# Fitting a nanobody to an acyl carrier protein

This site on an acyl carrier protein from Pseudomonadota poses a problem of mixed chemistry. Valines and a leucine on a helix lie beside a loop in which phenylalanines mingle with acidic residues. A binder has to cover the nonpolar surface without stranding carboxylates away from water or polar partners. All structures and binding effects described here were computed, not measured.

Target sequence: MNASDLDKVRGFVAGMLRDHDDHGAFSDSESLIKVGRLDSLSVVKLVTFLEGDFAVDFGEVEFDPQRLDSVNGIAAVIEEYRALH

Starting nanobody: QVQLVESVGGLVQPGDSLRLSCAASGPKFRGYSMAWFRQVPGKEREFVSHIHLVGLTNYADSVEGRFTISRDSAKRTVYLQMNTLAPEDTAAYYCAAGRPSPSLEIRESDMDSWGQGTLVTVSS

Predicted starting complex, target first:
């Protein structure tokens, strides 16, 4: 994944956290959903983001909230989809 | 294309329960959000319940607390458990599938595929 794409993922995550009044820093490996920084509606928005910005199709890459729990996990899902196409 | 087939509905008494199922065939079932709508003859089809691809659910105010939507990905089936049925619940019930939406306010226009409908009658 190139740096521009990774920055887009980081920016989207930062935006979702900000919408929840969470201005805390986060690393690429840090848990976001399991620890409660992001909620179920945030996951809906994340799925929409991945479909819109990265063309990910969750009929082809199985949705698994454990994989979407960090920036690194999100990036890996995008890369897995790209490897299929 | 996803094809959707609802179970046979039925005639029930007020206070009864009924479970509808919707069998999906076609590729990419797991990537769809699923919904139930209903239509009283002569009226517009109205939203009943929705389950997002991620598992989040929502309901029309008129059925919340009485109806439960669920899905079984292994069986490629969506269910609507309808408890405490009343004559006002009499309608044709439709299963629908659509692309995941960022909004939980699900409209008829958000759905890409529809079942044929099944009649549920709650006698008075």
């Amino acid at each position: 994944m190139n740096a521009s794409d990774l920055d887009k993922v980081r920016g989207f995550v930062a935006g979702m956290l900000r919408d929840h009044d969470d201005h805390g820093a986060f690393s690429d490996s840090e848990s976001l959903i399991k620890v409660g920084r992001l909620d179920s509606l945030s996951v809906v928005k994340l799925v929409t983001f991945l479909e819109g910005d990265f063309a990910v199709d969750f009929g082809e890459v199985e949705f698994d909230p454990q994989r979407l729990d960090s920036v690194n996990g999100i990036a890996a899902v995008i890369e897995e989809y790209r490897a299929l196409h | 294309q996803v094809q959707l087939v609802e179970s046979v509905g039925g005639l029930v008494q007020p206070g009864d329960s009924l479970r509808l199922s919707c069998a999906a065939s076609g590729p990419k079932f797991r990537g769809y959000s699923m919904a139930w709508f209903r239509q009283v003859p002569g009226k517009e089809r109205e939203f009943v319940s929705h389950i997002h691809l991620v598992g989040l659910t929502n309901y029309a105010d008129s059925v919340e607390g009485r109806f439960t939507i669920s899905r079984d990905s292994a069986k490629r089936t969506v269910y609507l458990q309808m408890n405490t049925l009343a004559p006002e619940d009499t309608a044709a019930y439709y299963c629908a599938a659509g692309r995941p939406s960022p909004s939980l306010e699900i409209r008829e226009s958000d759905m890409d595929s529809w079942g044929q409908g099944t009649l549920v009658t709650v006698s008075s």

Numbering runs sequentially along each chain, not by an antibody scheme. In the starting model, the nanobody's CDR1 formed salt bridges from K28 to target D57 and E60. CDR2 lay across the nonpolar patch, and CDR3 met the helix at target T48 and E51. Each variant was made from the current lead and compared with it.

## V54T, G98L and P102V

V54 in CDR2 rested against target V43, V47 and F63. In CDR3, G98 had no lasting contact and P102 touched target T48. With all three mutated, the modelled interaction got stronger, and this variant became the current lead.

T54 traded target V43 for V44, V102 added target K45, and L98 stayed off the interface. Binder L53 also gained target V47, and binder L56 gained target V44. The loops may have settled better on the helix, though no single mutation can take the credit.

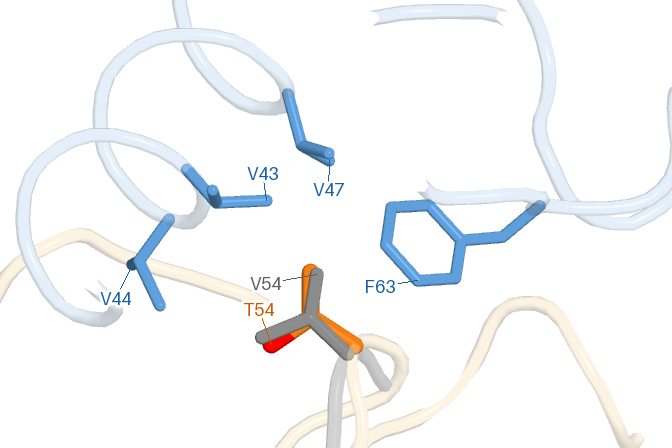
V54T beside target V43, V44, V47 and F63, with the old side chain gray, the new one orange and target residues blue. Only one of the repeated predictions is pictured each time, with dashes for its possible hydrogen bonds; the text counts only contacts that most of the models share.

## L53M, S101R and V102I

Binder L53 sat against target V47, F58 and F63, S101 grazed target V44 and T48, and V102 met target K45 and T48. Predicted affinity decreased. The replacements kept the same partners and binder L56 picked up target L41, so the contacts do not explain the loss.

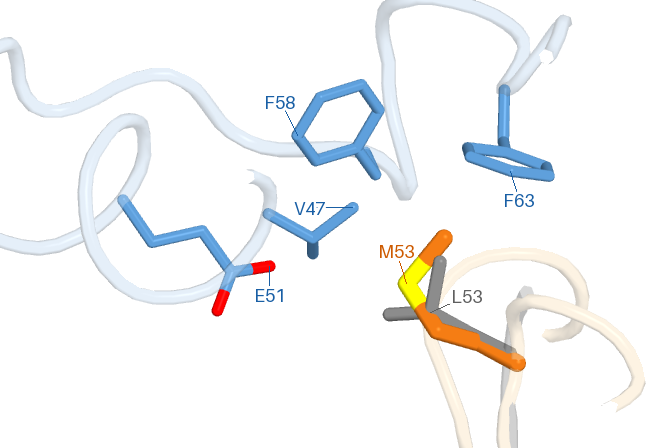
L53M with target V47, E51, F58 and F63.

## L53I

Here L53, lying against target V47, F58 and F63, was exchanged for its isomer alone. The modelled interaction weakened. I53 retained target V47 and F58 but lost F63, suggesting that branching close to the backbone suits this spot less well than leucine's shape.

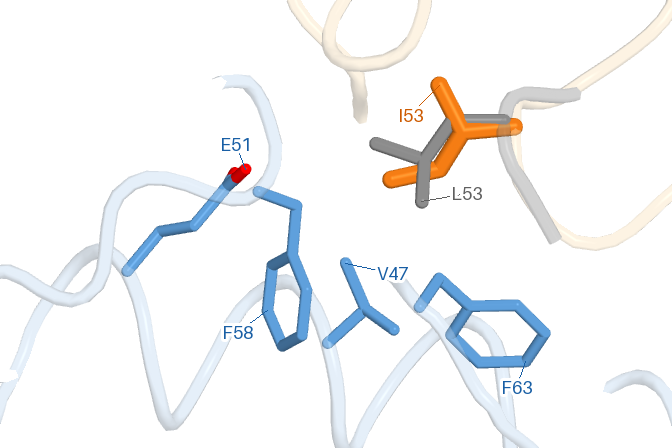
L53I with target V47, E51, F58 and F63.

## R30K, L56I and S101R

R30 in CDR1 skimmed target F58, G59, E60 and E62, L56 touched target V44, and S101 brushed the helix. These mutations were expected to reduce affinity sharply. K30 contacted target G59, I56 added target S40, and R101 remained marginal, while binder V102 lost target K45. That rearrangement hardly explains so large a drop.

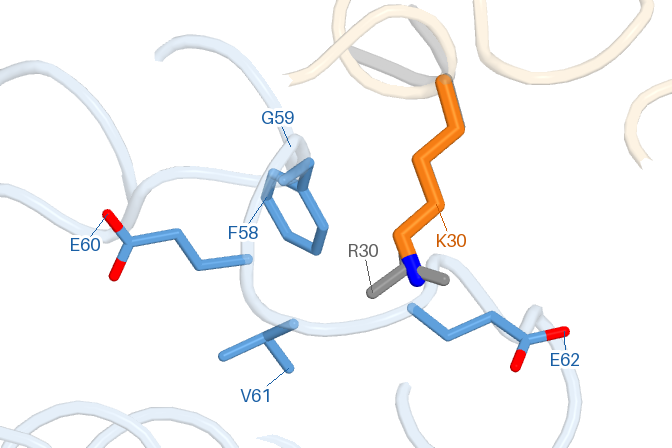
R30K beside the target loop from F58 to E62.

## V102T, E105G and M111F

Of these CDR3 residues, only V102 had steady partners, target K45 and T48. The variant showed lower predicted affinity. None of the replacements held a contact, and swapping a valine methyl for a hydroxyl may have loosened position 102.

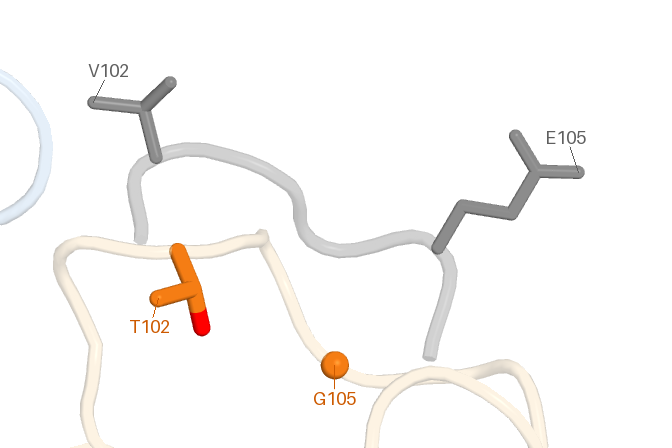
V102T and E105G, with the old binder laid onto the new pose and no target residue close enough to draw.

## G31L, H52V and L53Q

G31 lay at the fringe of target F58 and G59, H52 leaned on target V44, and L53 occupied the nonpolar patch. The modelled interaction became much weaker, and the nanobody could no longer be placed reliably. Glutamine's amide would plausibly be unwelcome among phenylalanines, but it was not tested alone.

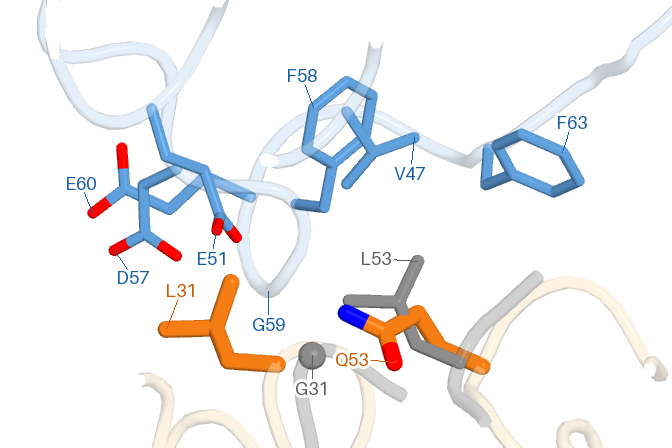
L53Q and G31L laid onto the earlier pose, near target V47, F58, G59 and F63.

## L53M, T54F and V102T

Binder L53 and T54 shared target V47 and F63, while V102 touched target K45 and T48. Predicted affinity fell steeply, leaving the binding geometry uncertain. A phenyl ring may be too bulky at 54, although the other two mutations had also appeared in weaker variants.

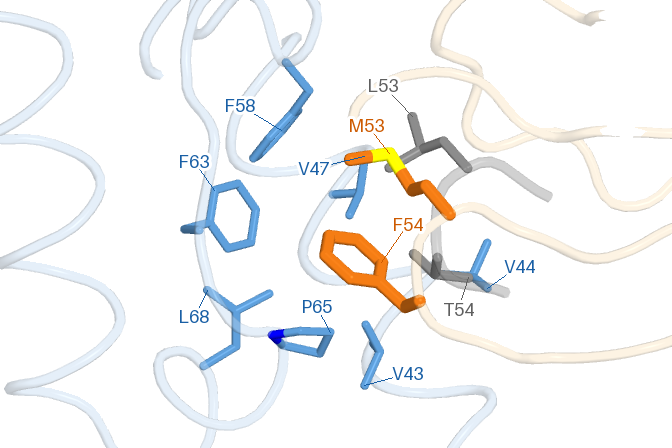
T54F and L53M among target V43, V44, V47, F58 and F63.

## G31R, V102M and L104W

G31 grazed target F58 and G59, V102 met target K45 and T48, and L104 in CDR3 had no regular partner. A large loss of affinity was predicted, with no dependable model of the complex. Every side chain grew, so crowding is one possible cause.

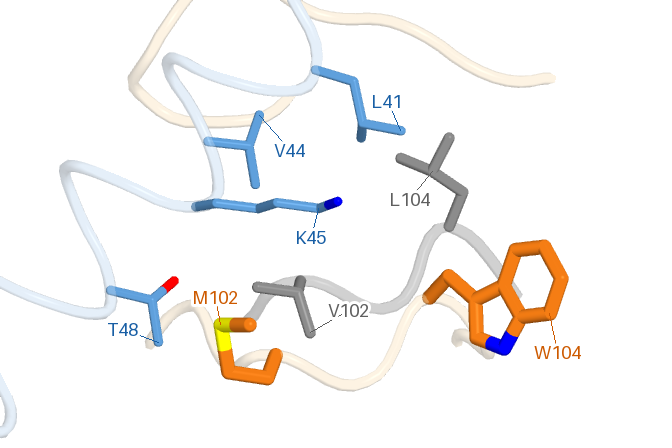
V102M and L104W near target L41, V44, K45 and T48.

## R30F

Binder R30 made only glancing contact with the target's acidic loop. Phenylalanine here was expected to reduce affinity. F30 lay along target G59 through E62 and formed a backbone-to-backbone hydrogen bond with G59, while binder S73 reached target E62. However, binder L53 lost target F58 and binder T54 lost target F63. The new grip apparently came at the expense of more valuable nonpolar packing.

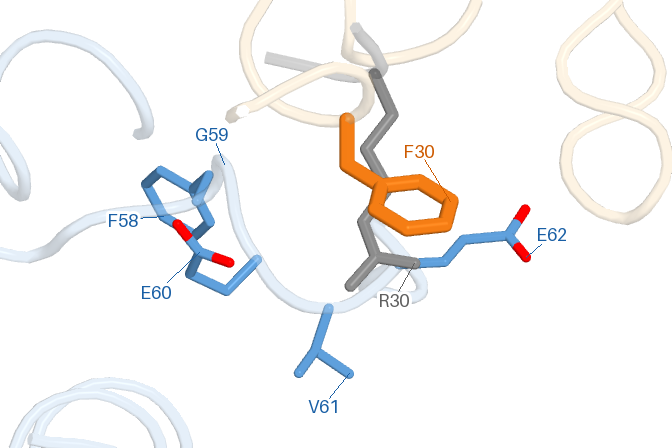
R30F beside target F58, G59, E60, V61 and E62.

## H52Y, T54S and L104W

H52 touched target V44, T54 touched target V44, V47 and F63, and L104 had no settled contact. The modelled interaction was far weaker, and no convincing arrangement emerged. A larger ring at 52 or the missing methyl at 54 could have disturbed CDR2, but tryptophan's effect cannot be separated from theirs.

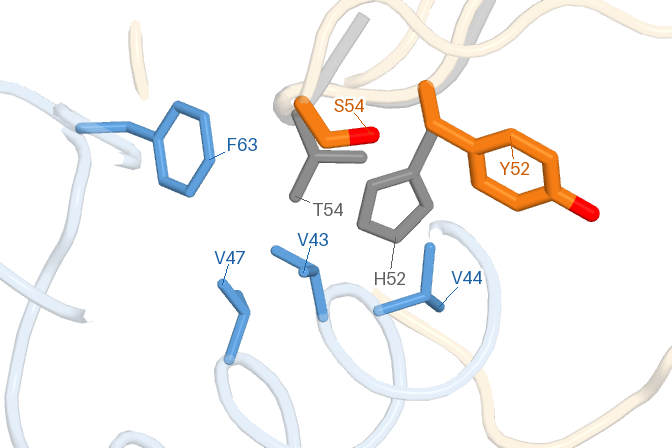
T54S and H52Y laid onto the earlier pose, with target V43, V44, V47 and F63.

## H52V

This variant changed only H52, which rested against target V44. Predicted affinity dropped markedly, and the placement became unreliable. Being nonpolar was evidently not enough; histidine's flat, polar ring may both fit the helix and support the shape of CDR2.

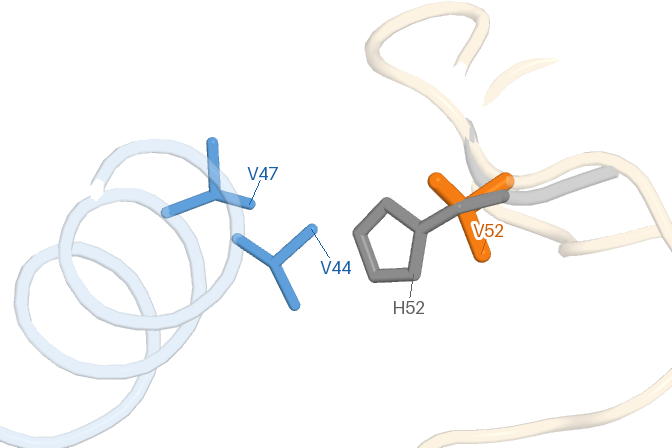
H52V laid onto the earlier pose, beside target V44 and V47.

## L56G

Binder L56, another neighbor of target V44, was cut back to glycine. The modelled interaction weakened greatly, with no trustworthy docking. Removing the side chain probably uncovered nonpolar surface and made the loop more flexible.

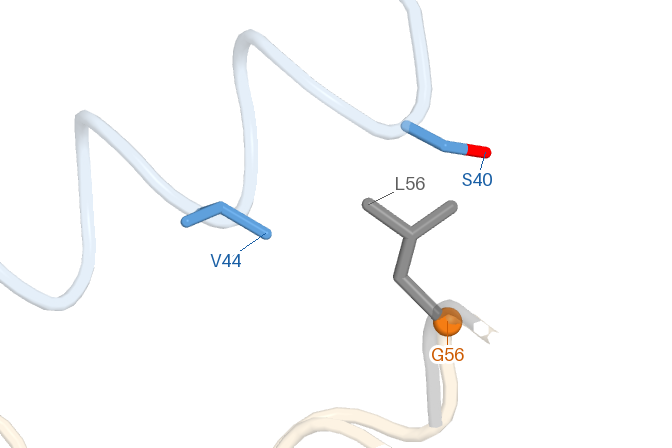
L56G laid onto the earlier pose, near target S40 and V44.

## L56Y

The same leucine, against target V44, was next changed to tyrosine. This was expected to enhance affinity, and the variant became the current lead. Y56 spanned target S40, L41 and V44, and binder H52 gained target V47. The broad ring likely covered this end of the helix more fully.

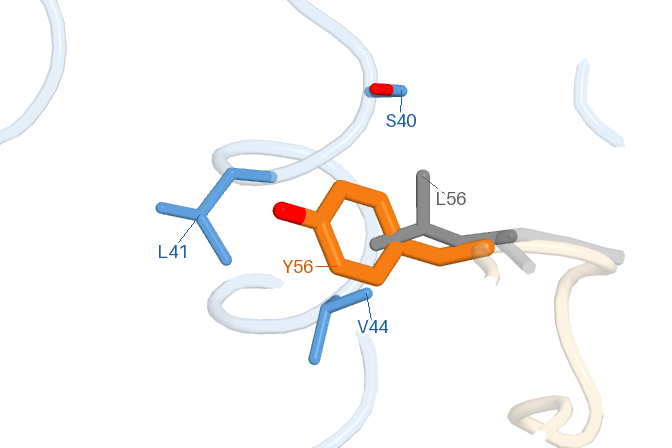
L56Y with target S40, L41 and V44.

## G31L, Y56W and R99K

G31 bordered target F58 and G59, Y56 covered target S40, L41 and V44, and R99 in CDR3 brushed target E51. Computed affinity decreased substantially, and the complex was poorly defined. Tryptophan might be too large, but G31L had already featured in a similar loss.

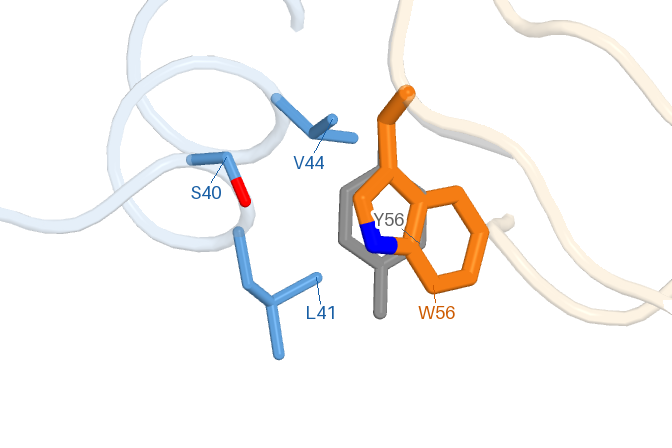
Y56W laid onto the earlier pose, with target S40, L41 and V44.

## G31L, S101Y and L104I

All three original residues made only slight contact: G31 with target F58 and G59, S101 with target V44 and T48, and L104 with target L41. The modelled interaction got much weaker, without a credible binding mode. Every variant replacing G31 had fared this way, hinting at tight space or a need for glycine's backbone freedom, though it was never mutated alone.

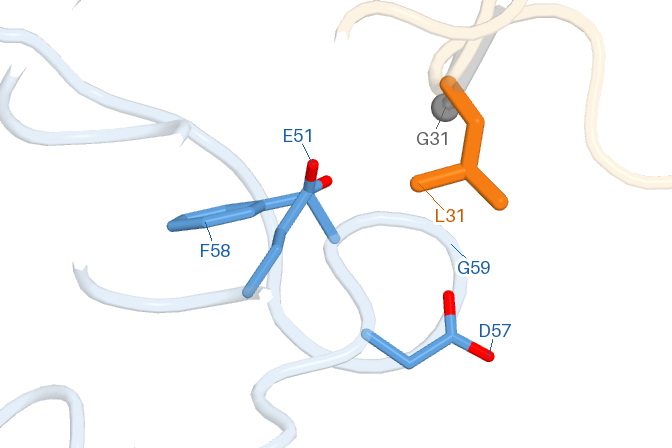
G31L near target E51, D57, F58 and G59.

## P100Q, S103D and E105D

In CDR3, P100 just reached target E51, while S103 and E105 had no persistent partners. Predicted affinity increased, making this variant the current lead.

The replacements themselves gained no contacts. Instead, binder S101 hydrogen-bonded to target E51 through both backbone and side chain, binder L104 settled against target L41, and binder V102 left target K45 and T48. Removing the proline may have let the loop rearrange, but the aspartates could also have contributed.

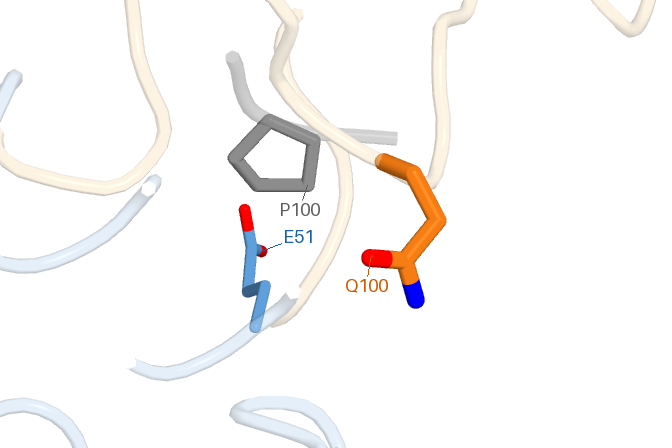
P100Q near target E51, with the old binder laid onto the new pose.

## L53V, Y56M and S101G

L53 contacted target V47, F58 and F63, Y56 covered target S40, L41 and V44, and S101 bonded to target E51. A large reduction in affinity was predicted. V53 only grazed its partners, M56 lost target S40, and G101 kept just the backbone hydrogen bond. Erosion at all three places probably added up.

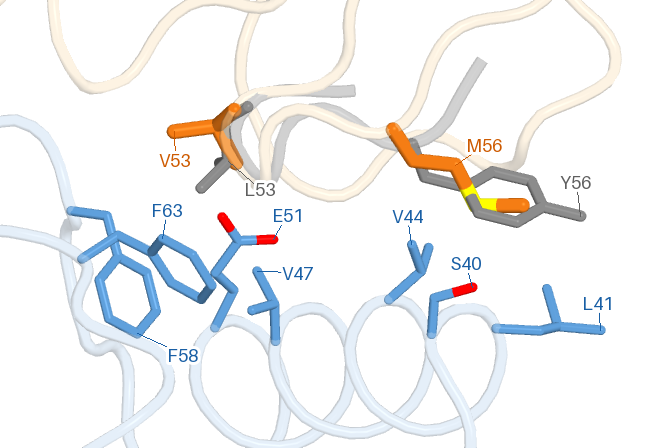
Y56M and L53V with target S40, L41, V44, V47, F58 and F63.

## Y56F

This mutation removed the hydroxyl from Y56, whose partners were target S40, L41 and V44. Predicted affinity was essentially unchanged, and the current lead was retained. F56 kept the same contacts, suggesting that the ring did the work.

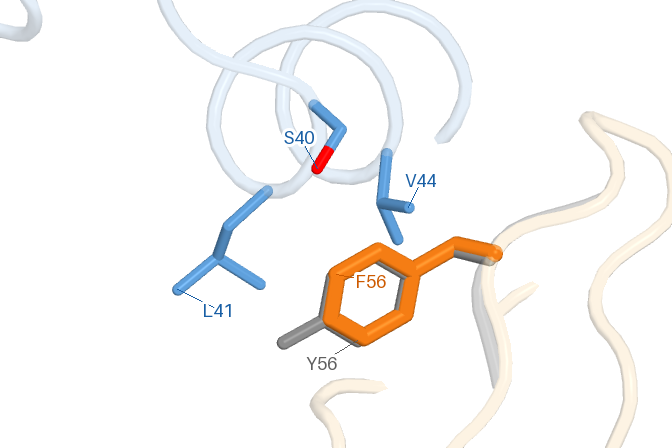
Y56F with target S40, L41 and V44.

## The final design

The best design carried V54T, L56Y, G98L, P100Q, P102V, S103D and E105D. Its interface was modelled with confidence, and its predicted affinity was far above that of the starting nanobody.

Final sequence: QVQLVESVGGLVQPGDSLRLSCAASGPKFRGYSMAWFRQVPGKEREFVSHIHLTGYTNYADSVEGRFTISRDSAKRTVYLQMNTLAPEDTAAYYCAALRQSVDLDIRESDMDSWGQGTLVTVSS

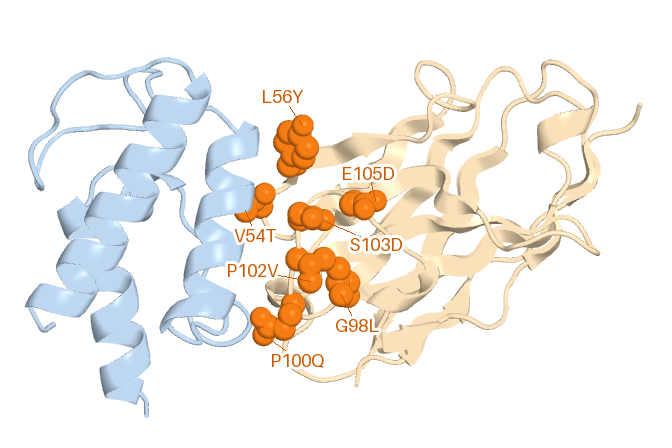
The final complex, with the target pale blue, the binder pale orange and the side chains that differ from the start as orange spheres.

## What this target wants from a binder

The predictions favor closely fitted CDR2 side chains: histidine at 52 against target V44 and V47, leucine at 53 against target V47, F58 and F63, and tyrosine or phenylalanine at 56 over target S40, L41 and V44. With less direct evidence, they support a compact threonine at 54 against target V47 and F63, and leucine at 104 beside target L41.

Around this core, the final model paired acids with complementary groups: binder K28 with target D57 and E60, binder R99 with target D57, and the hydroxyl and backbone of binder S101 with target E51.

The predictions argue against valine at binder position 52, isoleucine at 53, glycine at 56 and, more tentatively, large residues at 31. They also disfavor gaining contact with the acidic loop at the cost of CDR2's hold on target F58 and F63.